Designing a minibinder for a phage tail assembly chaperone

A tyrosine marks this site, flanked by phenylalanines and offering both a ring to lean on and a hydroxyl for hydrogen bonds. It belongs to the target, a phage tail assembly chaperone from Eikenella corrodens, possibly represented here by a single domain. Every structure, and every verdict on whether a change helps, harms or spares binding, is computed rather than measured.

Target sequence: MAEAERQARRYFKLHKPIKDREQSKWDALEQIYQQTGIRKPDLDNPPVIPPAVTHVWAWFFELNRARQSGMGLNPLSWGEIDAYCRLTGQRMQRWELNLLVIFDTAFLDVMQKDETEVKEGLDNAETDV

Starting binder sequence: SLADLEADFRIAMKRFIYIFEISKLSAAVAKSSDGGKRARLRRRIARYKRRLRILLAMPPRHQ

Modelled complex:
Amino acid sequence: MAEAERQARRYFKLHKPIKDREQSKWDALEQIYQQTGIRKPDLDNPPVIPPAVTHVWAWFFELNRARQSGMGLNPLSWGEIDAYCRLTGQRMQRWELNLLVIFDTAFLDVMQKDETEVKEGLDNAETDV
Amino acid sequence: SLADLEADFRIAMKRFIYIFEISKLSAAVAKSSDGGKRARLRRRIARYKRRLRILLAMPPRHQ
Repeated sequence: MAEAERQARRYFKLHKPIKDREQSKWDALEQIYQQTGIRKPDLDNPPVIPPAVTHVWAWFFELNRARQSGMGLNPLSWGEIDAYCRLTGQRMQRWELNLLVIFDTAFLDVMQKDETEVKEGLDNAETDV
Repeated sequence: SLADLEADFRIAMKRFIYIFEISKLSAAVAKSSDGGKRARLRRRIARYKRRLRILLAMPPRHQ
């Protein structure tokens, strides 16, 4: 449970667009590799969701597609999760539902978090010729 | 497939951020009386709008 949350947070941080730029951190790391041949650690060791819970990870992505027709970035509601289960025939155990909520909470936390960590780390990386 | 879901999710993350930044910057333009600052903010808005337009013009993956 904690490992899955940690890797999900790594994933969201890595793929969130950098402030004022088109690229995510992942896109920037790939560009550095293409231009210099240097593979920085996060490119070699990407986030990996534990295999035992990849089905919950997939459910999160499918539920996020349902959010697409909405407006702002709001938490997944119990109504949306219930409708998903009814329409797809999925049955979620309590621990799976708890993990799904953990993924959604981590996602919202990352998307709503502001600048500071990214700015310091990326500024140092981008000053490299 | 999971790869297709991930690709769509990454695009959605960009869309959400671009929309959010446009809204935030537009509010900053409305509060500013400095013509130079307004012009700089409007250029940032224009860049985000261009990126958003490109994303929205991309066809979804066929299934």

The 63-residue binder lays its first helix across the target, passing that tyrosine, Tyr11, while its second helix meets the target loop around Asp20. Each mutant is built on and compared with the current lead, initially the starting design. Its changes carry forward only if it takes the lead.

1. What happens with tyrosine in place of the binder's Phe9 and valine in place of Ile17? The mutant is a poorer predicted binder. In the first helix, Phe9 nestles among the target's Tyr11, Phe12, Phe60, Phe61, Asn64 and Phe107. Tyrosine loses Phe60 and Asn64, perhaps because its hydroxyl fits badly in this largely oily pocket. Valine keeps target Pro17 but loses Lys16 and Met111, so either change could contribute.

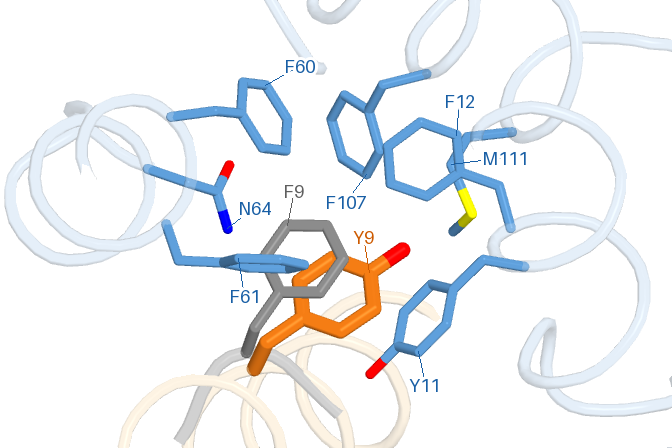
Tyrosine in place of Phe9 among target Tyr11, Phe12, Phe60 and Phe61, with the old side chain gray, the new one orange and target residues blue. Throughout, dashed lines are the polar contacts of just the one model drawn; the text counts only contacts that most of the models share.

2. How does the binder fare with arginine in place of Leu5, aspartate in place of Arg10 and leucine in place of Gln63? It is a far poorer predicted binder, with no reliable placement on the target. Leu5 normally rests against target Phe61 and Glu62, and Arg10 hydrogen-bonds to Tyr11. Disturbing these seems likelier to matter than altering the tail's Gln63, which only grazes target Arg65.

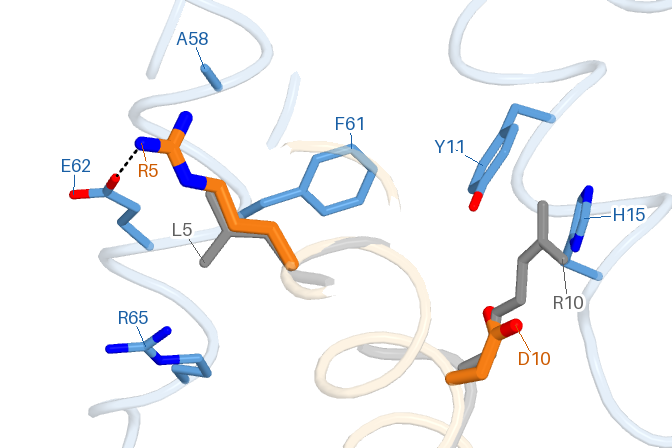
Arginine in place of Leu5 and aspartate in place of Arg10, near target Tyr11, His15, Phe61 and Glu62.

3. What about tyrosine in place of Leu2 and glutamine in place of Glu21? This is an about equally good predicted binder, and the current lead stays. Near the helix's start, tyrosine keeps target Phe61 and trades Ala58 for a hydrogen bond to Trp57. Glutamine removes a negative charge beside target Asp20 but finds no lasting partner.

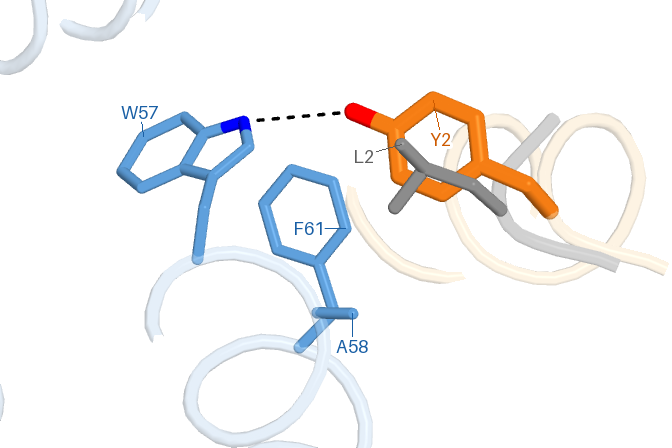
Tyrosine in place of Leu2, beside target Trp57, Ala58 and Phe61.

4. Suppose phenylalanine stands in place of both Leu5 and Glu21? A poorer predicted binder results. Phe5 keeps target Phe61 and Glu62 and adds Arg65, while Phe21 leans on target Lys19. Binder Tyr18 loses its hydrogen bond to the target's Glu22 backbone, but that also happens in the previous mutant, so the contacts leave the decline unexplained.

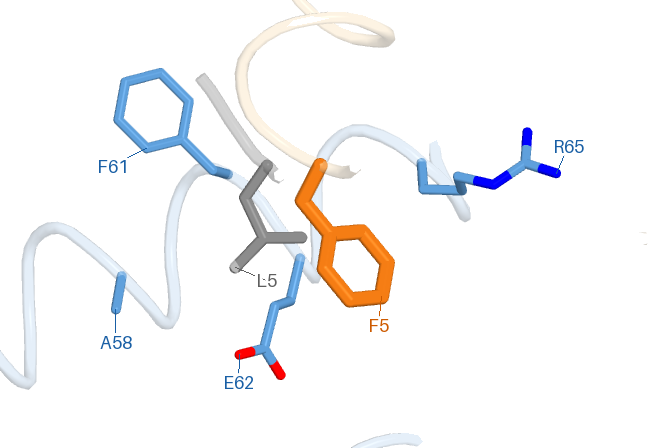
Phenylalanine in place of Leu5, near target Phe61, Glu62 and Arg65.

5. And valine in place of Phe9, with isoleucine in place of Arg15? The mutant is a much poorer predicted binder and has no dependable docked position. Arg15 merely brushes target Gln68, so the likelier cause is that valine is too small to fill the aromatic pocket.

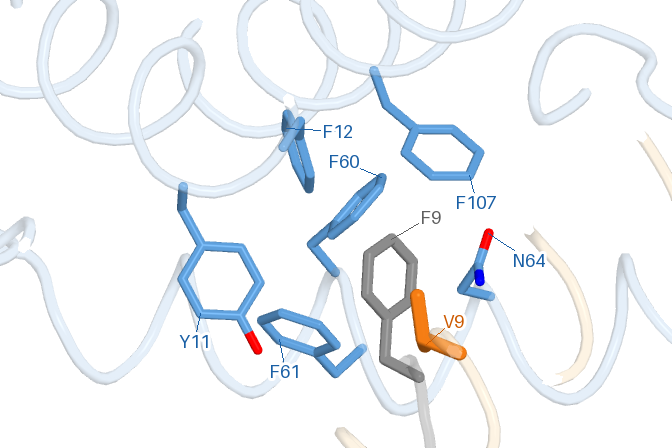
Valine in place of Phe9, amid target Tyr11, Phe12, Phe60, Phe61 and Phe107.

6. What comes of asparagine in place of Leu2, alanine in place of Ile17 and arginine in place of Glu21? This better predicted binder becomes the current lead. Where glutamate sat near the like-charged target Asp20, arginine forms a salt bridge with Glu115 and hydrogen-bonds to the backbone of Pro17 and Ile18, despite the positive Lys16 nearby. That plausibly outweighs the losses, as Asn2 makes no lasting contact and Ala17 keeps only target Pro17.

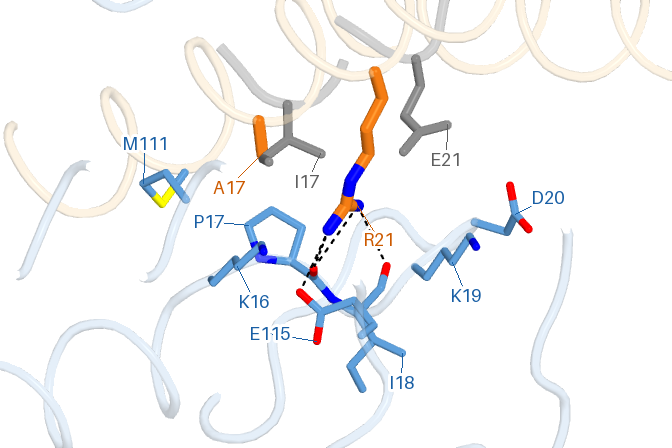
Arginine in place of Glu21 and alanine in place of Ile17, near target Pro17, Ile18, Asp20 and Glu115.

7. What follows from tyrosine in place of Asp8 and threonine in place of Phe9? The design is a far poorer predicted binder. Tyrosine lies against target Arg65 but cannot form aspartate's salt bridge with it. Small, polar threonine reaches only Phe61 in the pocket, and binder Arg10 loses its hydrogen bond to target Tyr11.

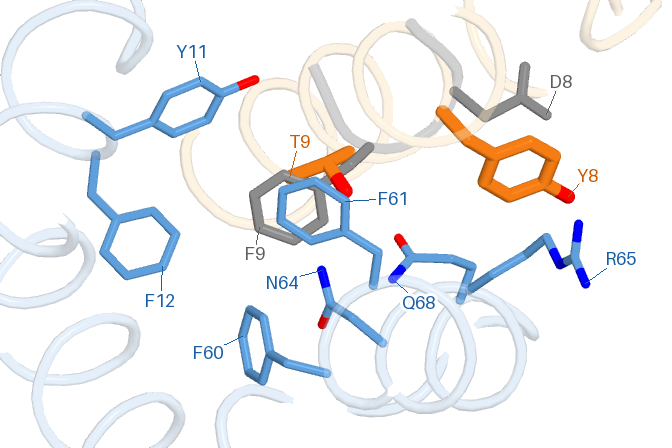
Tyrosine in place of Asp8 and threonine in place of Phe9, near target Tyr11, Phe61 and Arg65.

8. How about valine in place of Glu6 and glutamate in place of Arg10? Together they make a poorer predicted binder. In the current lead, Glu6 hydrogen-bonds to target Tyr11, whereas nonpolar valine touches only Phe61. Glu10 preserves arginine's hydrogen bonds to target Tyr11 and His15, though its reversed charge may carry a cost.

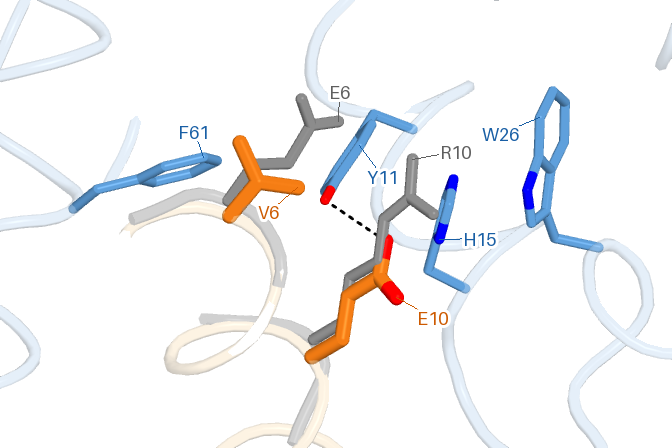
Glutamate in place of Arg10 and valine in place of Glu6, beside target Tyr11, His15 and Phe61.

9. What if leucine goes in place of Glu6, and lysine in place of both Leu25 and Arg51? The result is a much poorer predicted binder that sits differently on the target. Leu6 and the neighboring Arg10 both lack hydrogen bonds to target Tyr11. Lys25 skims target Asp20, and Lys51, in the second helix, gains a salt bridge to Glu22 that apparently cannot compensate.

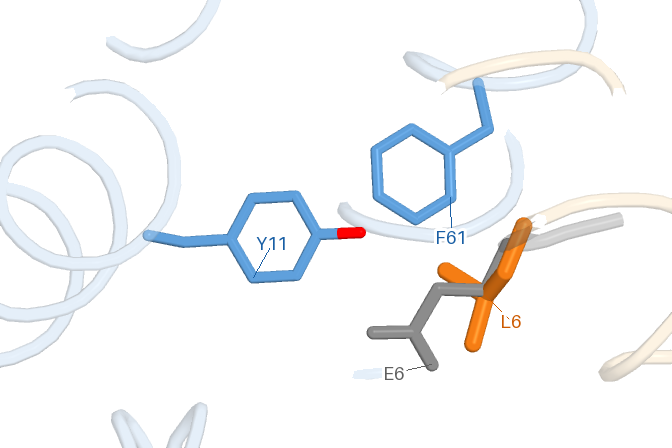
Leucine in place of Glu6, next to target Tyr11 and Phe61.

10. Where do asparagine in place of Lys14, tryptophan in place of Lys24 and tyrosine in place of Lys37 leave the design? It is a far poorer predicted binder, and its position becomes uncertain. Lys24 and Lys37 have little or no contact to lose, but Lys14 rests on target Pro17 and pairs with Asp27. Removing that salt bridge is a plausible cause, as is tryptophan's bulk.

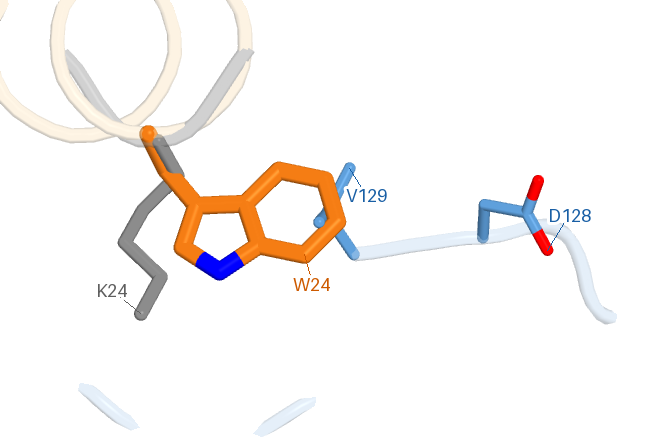
Tryptophan in place of Lys24, overlaid on the earlier design's pose near target Asp128 and Val129.

11. What is the effect of asparagine in place of Asp8 and threonine in place of Arg10? A much poorer predicted binder emerges. Neutral asparagine gives up the salt bridge to target Arg65. Threonine still touches target His15 but seems too short to hydrogen-bond to it or to Tyr11.

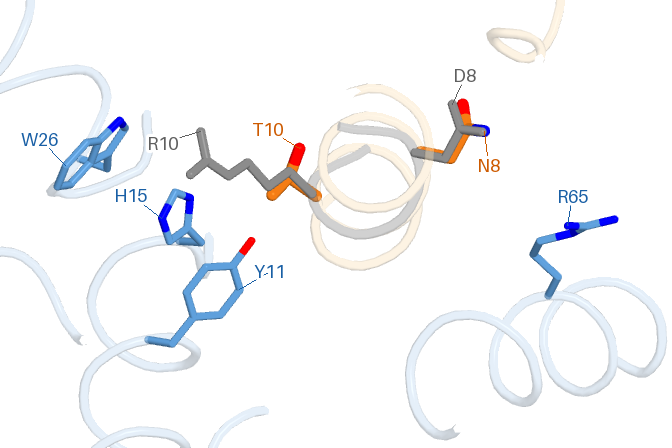
Threonine in place of Arg10 and asparagine in place of Asp8, near target Tyr11, His15 and Arg65.

12. How do aspartate in place of Arg10, threonine in place of Ala17 and serine in place of Arg44 turn out? They give a far poorer predicted binder. Aspartate loses arginine's hydrogen bonds and brings a negative charge near target Asp27. Threonine, like alanine, touches target Pro17. In the second helix, serine forfeits the salt bridge to target Asp20, although binder Arg47 takes it over.

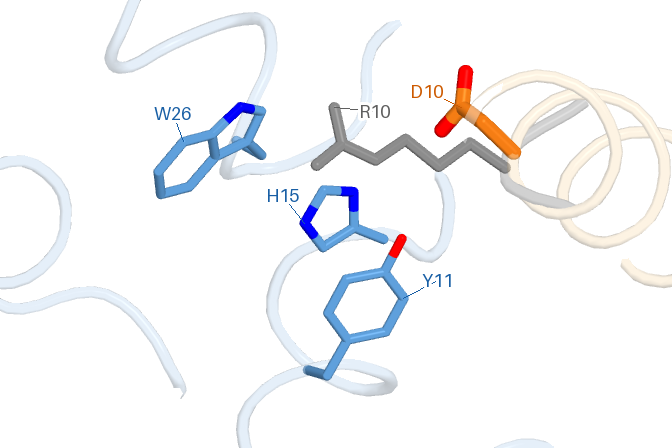
Aspartate in place of Arg10, near target Tyr11, His15 and Trp26.

13. What about glutamine in place of Glu6 and threonine in place of Arg44? This mutant is a poorer predicted binder. Glutamine keeps the hydrogen bond to target Tyr11 but lies less snugly against it. Threonine hardly reaches target Asp20, so the missing salt bridge may share the blame.

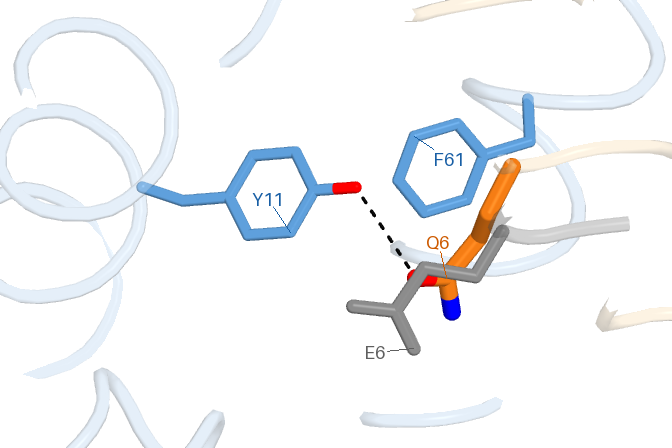
Glutamine in place of Glu6, beside target Tyr11 and Phe61.

14. Suppose serine goes in place of Arg10 and tyrosine in place of Lys37? The pair yields a much poorer predicted binder. Serine holds neither target Tyr11 nor His15, and binder Glu6 also lets go of Tyr11. Tyr37, in the second helix, only brushes target Val118 and Gly121, which points to position 10 as the likelier culprit.

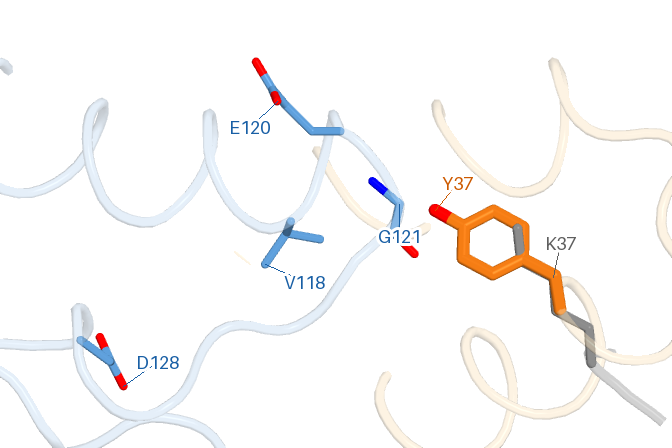
Tyrosine in place of Lys37, near target Val118 and Gly121.

15. What happens with threonine in place of Lys24 and tyrosine in place of His62? The mutant is a better predicted binder and takes over as the current lead. Lysine only grazed target Val129, while compact threonine settles against Val118, which binder Arg21 now also touches. In the tail, tyrosine turns a glancing contact with target Arg65 into a firm one. Either closer fit could explain the gain.

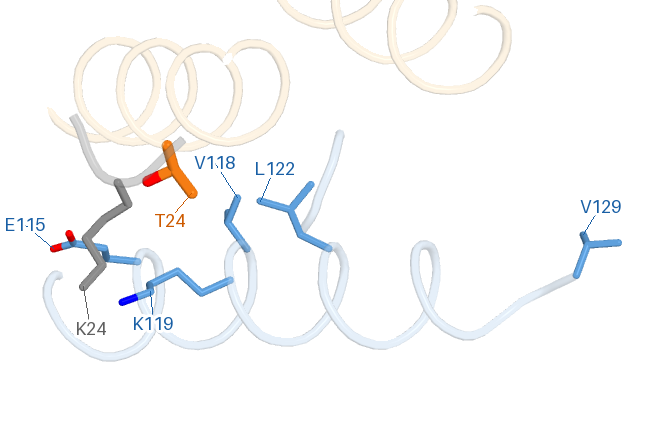
Threonine in place of Lys24, near target Val118, Lys119 and Val129.

16. And isoleucine in place of Ala17, with serine in place of Phe20? The design is a better predicted binder and is now the current lead. The restored isoleucine extends beyond target Pro17 to Lys16, Met111 and Asp114. Serine surrenders phenylalanine's contacts with target Gly72, Leu73 and Met111, but binder Met13 and Phe16 now meet Met111, suggesting that the helix seats more closely.

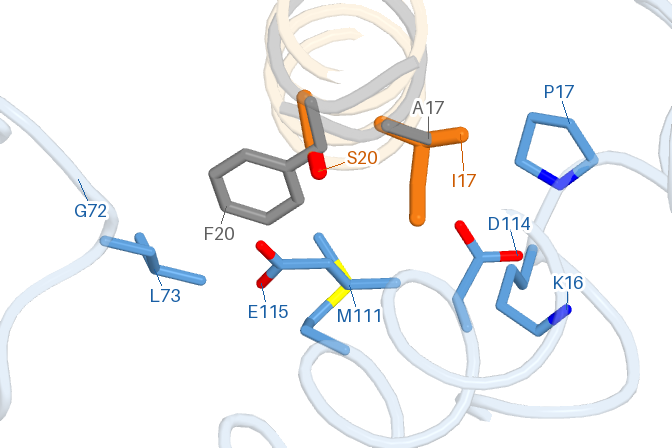
Isoleucine in place of Ala17 and serine in place of Phe20, near target Pro17, Leu73, Met111 and Asp114.

17. What comes of glutamine in place of Phe9 and valine in place of Arg10? This is a far poorer predicted binder. Polar glutamine keeps only target Phe61 and Asn64 in the pocket, and valine, whose side chain cannot hydrogen-bond, scarcely meets Tyr11 and His15. New polar contacts with the target's Lys19 and Asp20 apparently fall short of compensating.

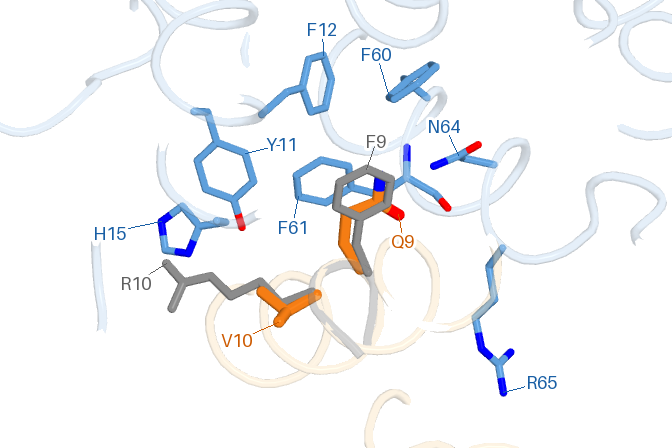
Glutamine in place of Phe9 and valine in place of Arg10, among target Tyr11, Phe12, His15 and Phe61.

The best design overall is mutant 16, a far better predicted binder than the start, with a confidently modelled interface. It carries Asn2, Ser20, Arg21, Thr24 and Tyr62, with the original Ile17 restored.

Final binder sequence: SNADLEADFRIAMKRFIYISRISTLSAAVAKSSDGGKRARLRRRIARYKRRLRILLAMPPRYQ

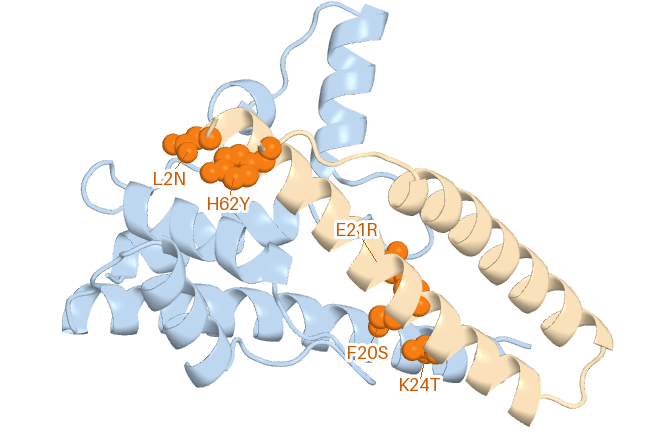
The final complex, with the target pale blue, the binder pale orange and side chains that differ from the start shown as orange spheres.

What, then, does this target want? The predictions favor phenylalanine at binder position 9 for the aromatic pocket, with Leu5, Met13, Phe16 and Ile17 continuing a nonpolar stripe from target Phe61 to Met111. They favor long hydrogen-bonding side chains, Glu6 and Arg10, around target Tyr11 and His15. Positive binder residues suit the target's acids: Lys14 for Asp27, Arg44 for Asp20, and Arg21 for Asp114 and the nearby loop backbone. Compact residues at binder positions 20 and 24 and tyrosine at 62 also accompany gains.

The predictions disfavor smaller or more polar residues at binder position 9, short or acidic ones at 10, nonpolar ones at 6, and removing the charge at 8, 14 or 44. Because every mutant combines changes, each single-position preference remains an inference.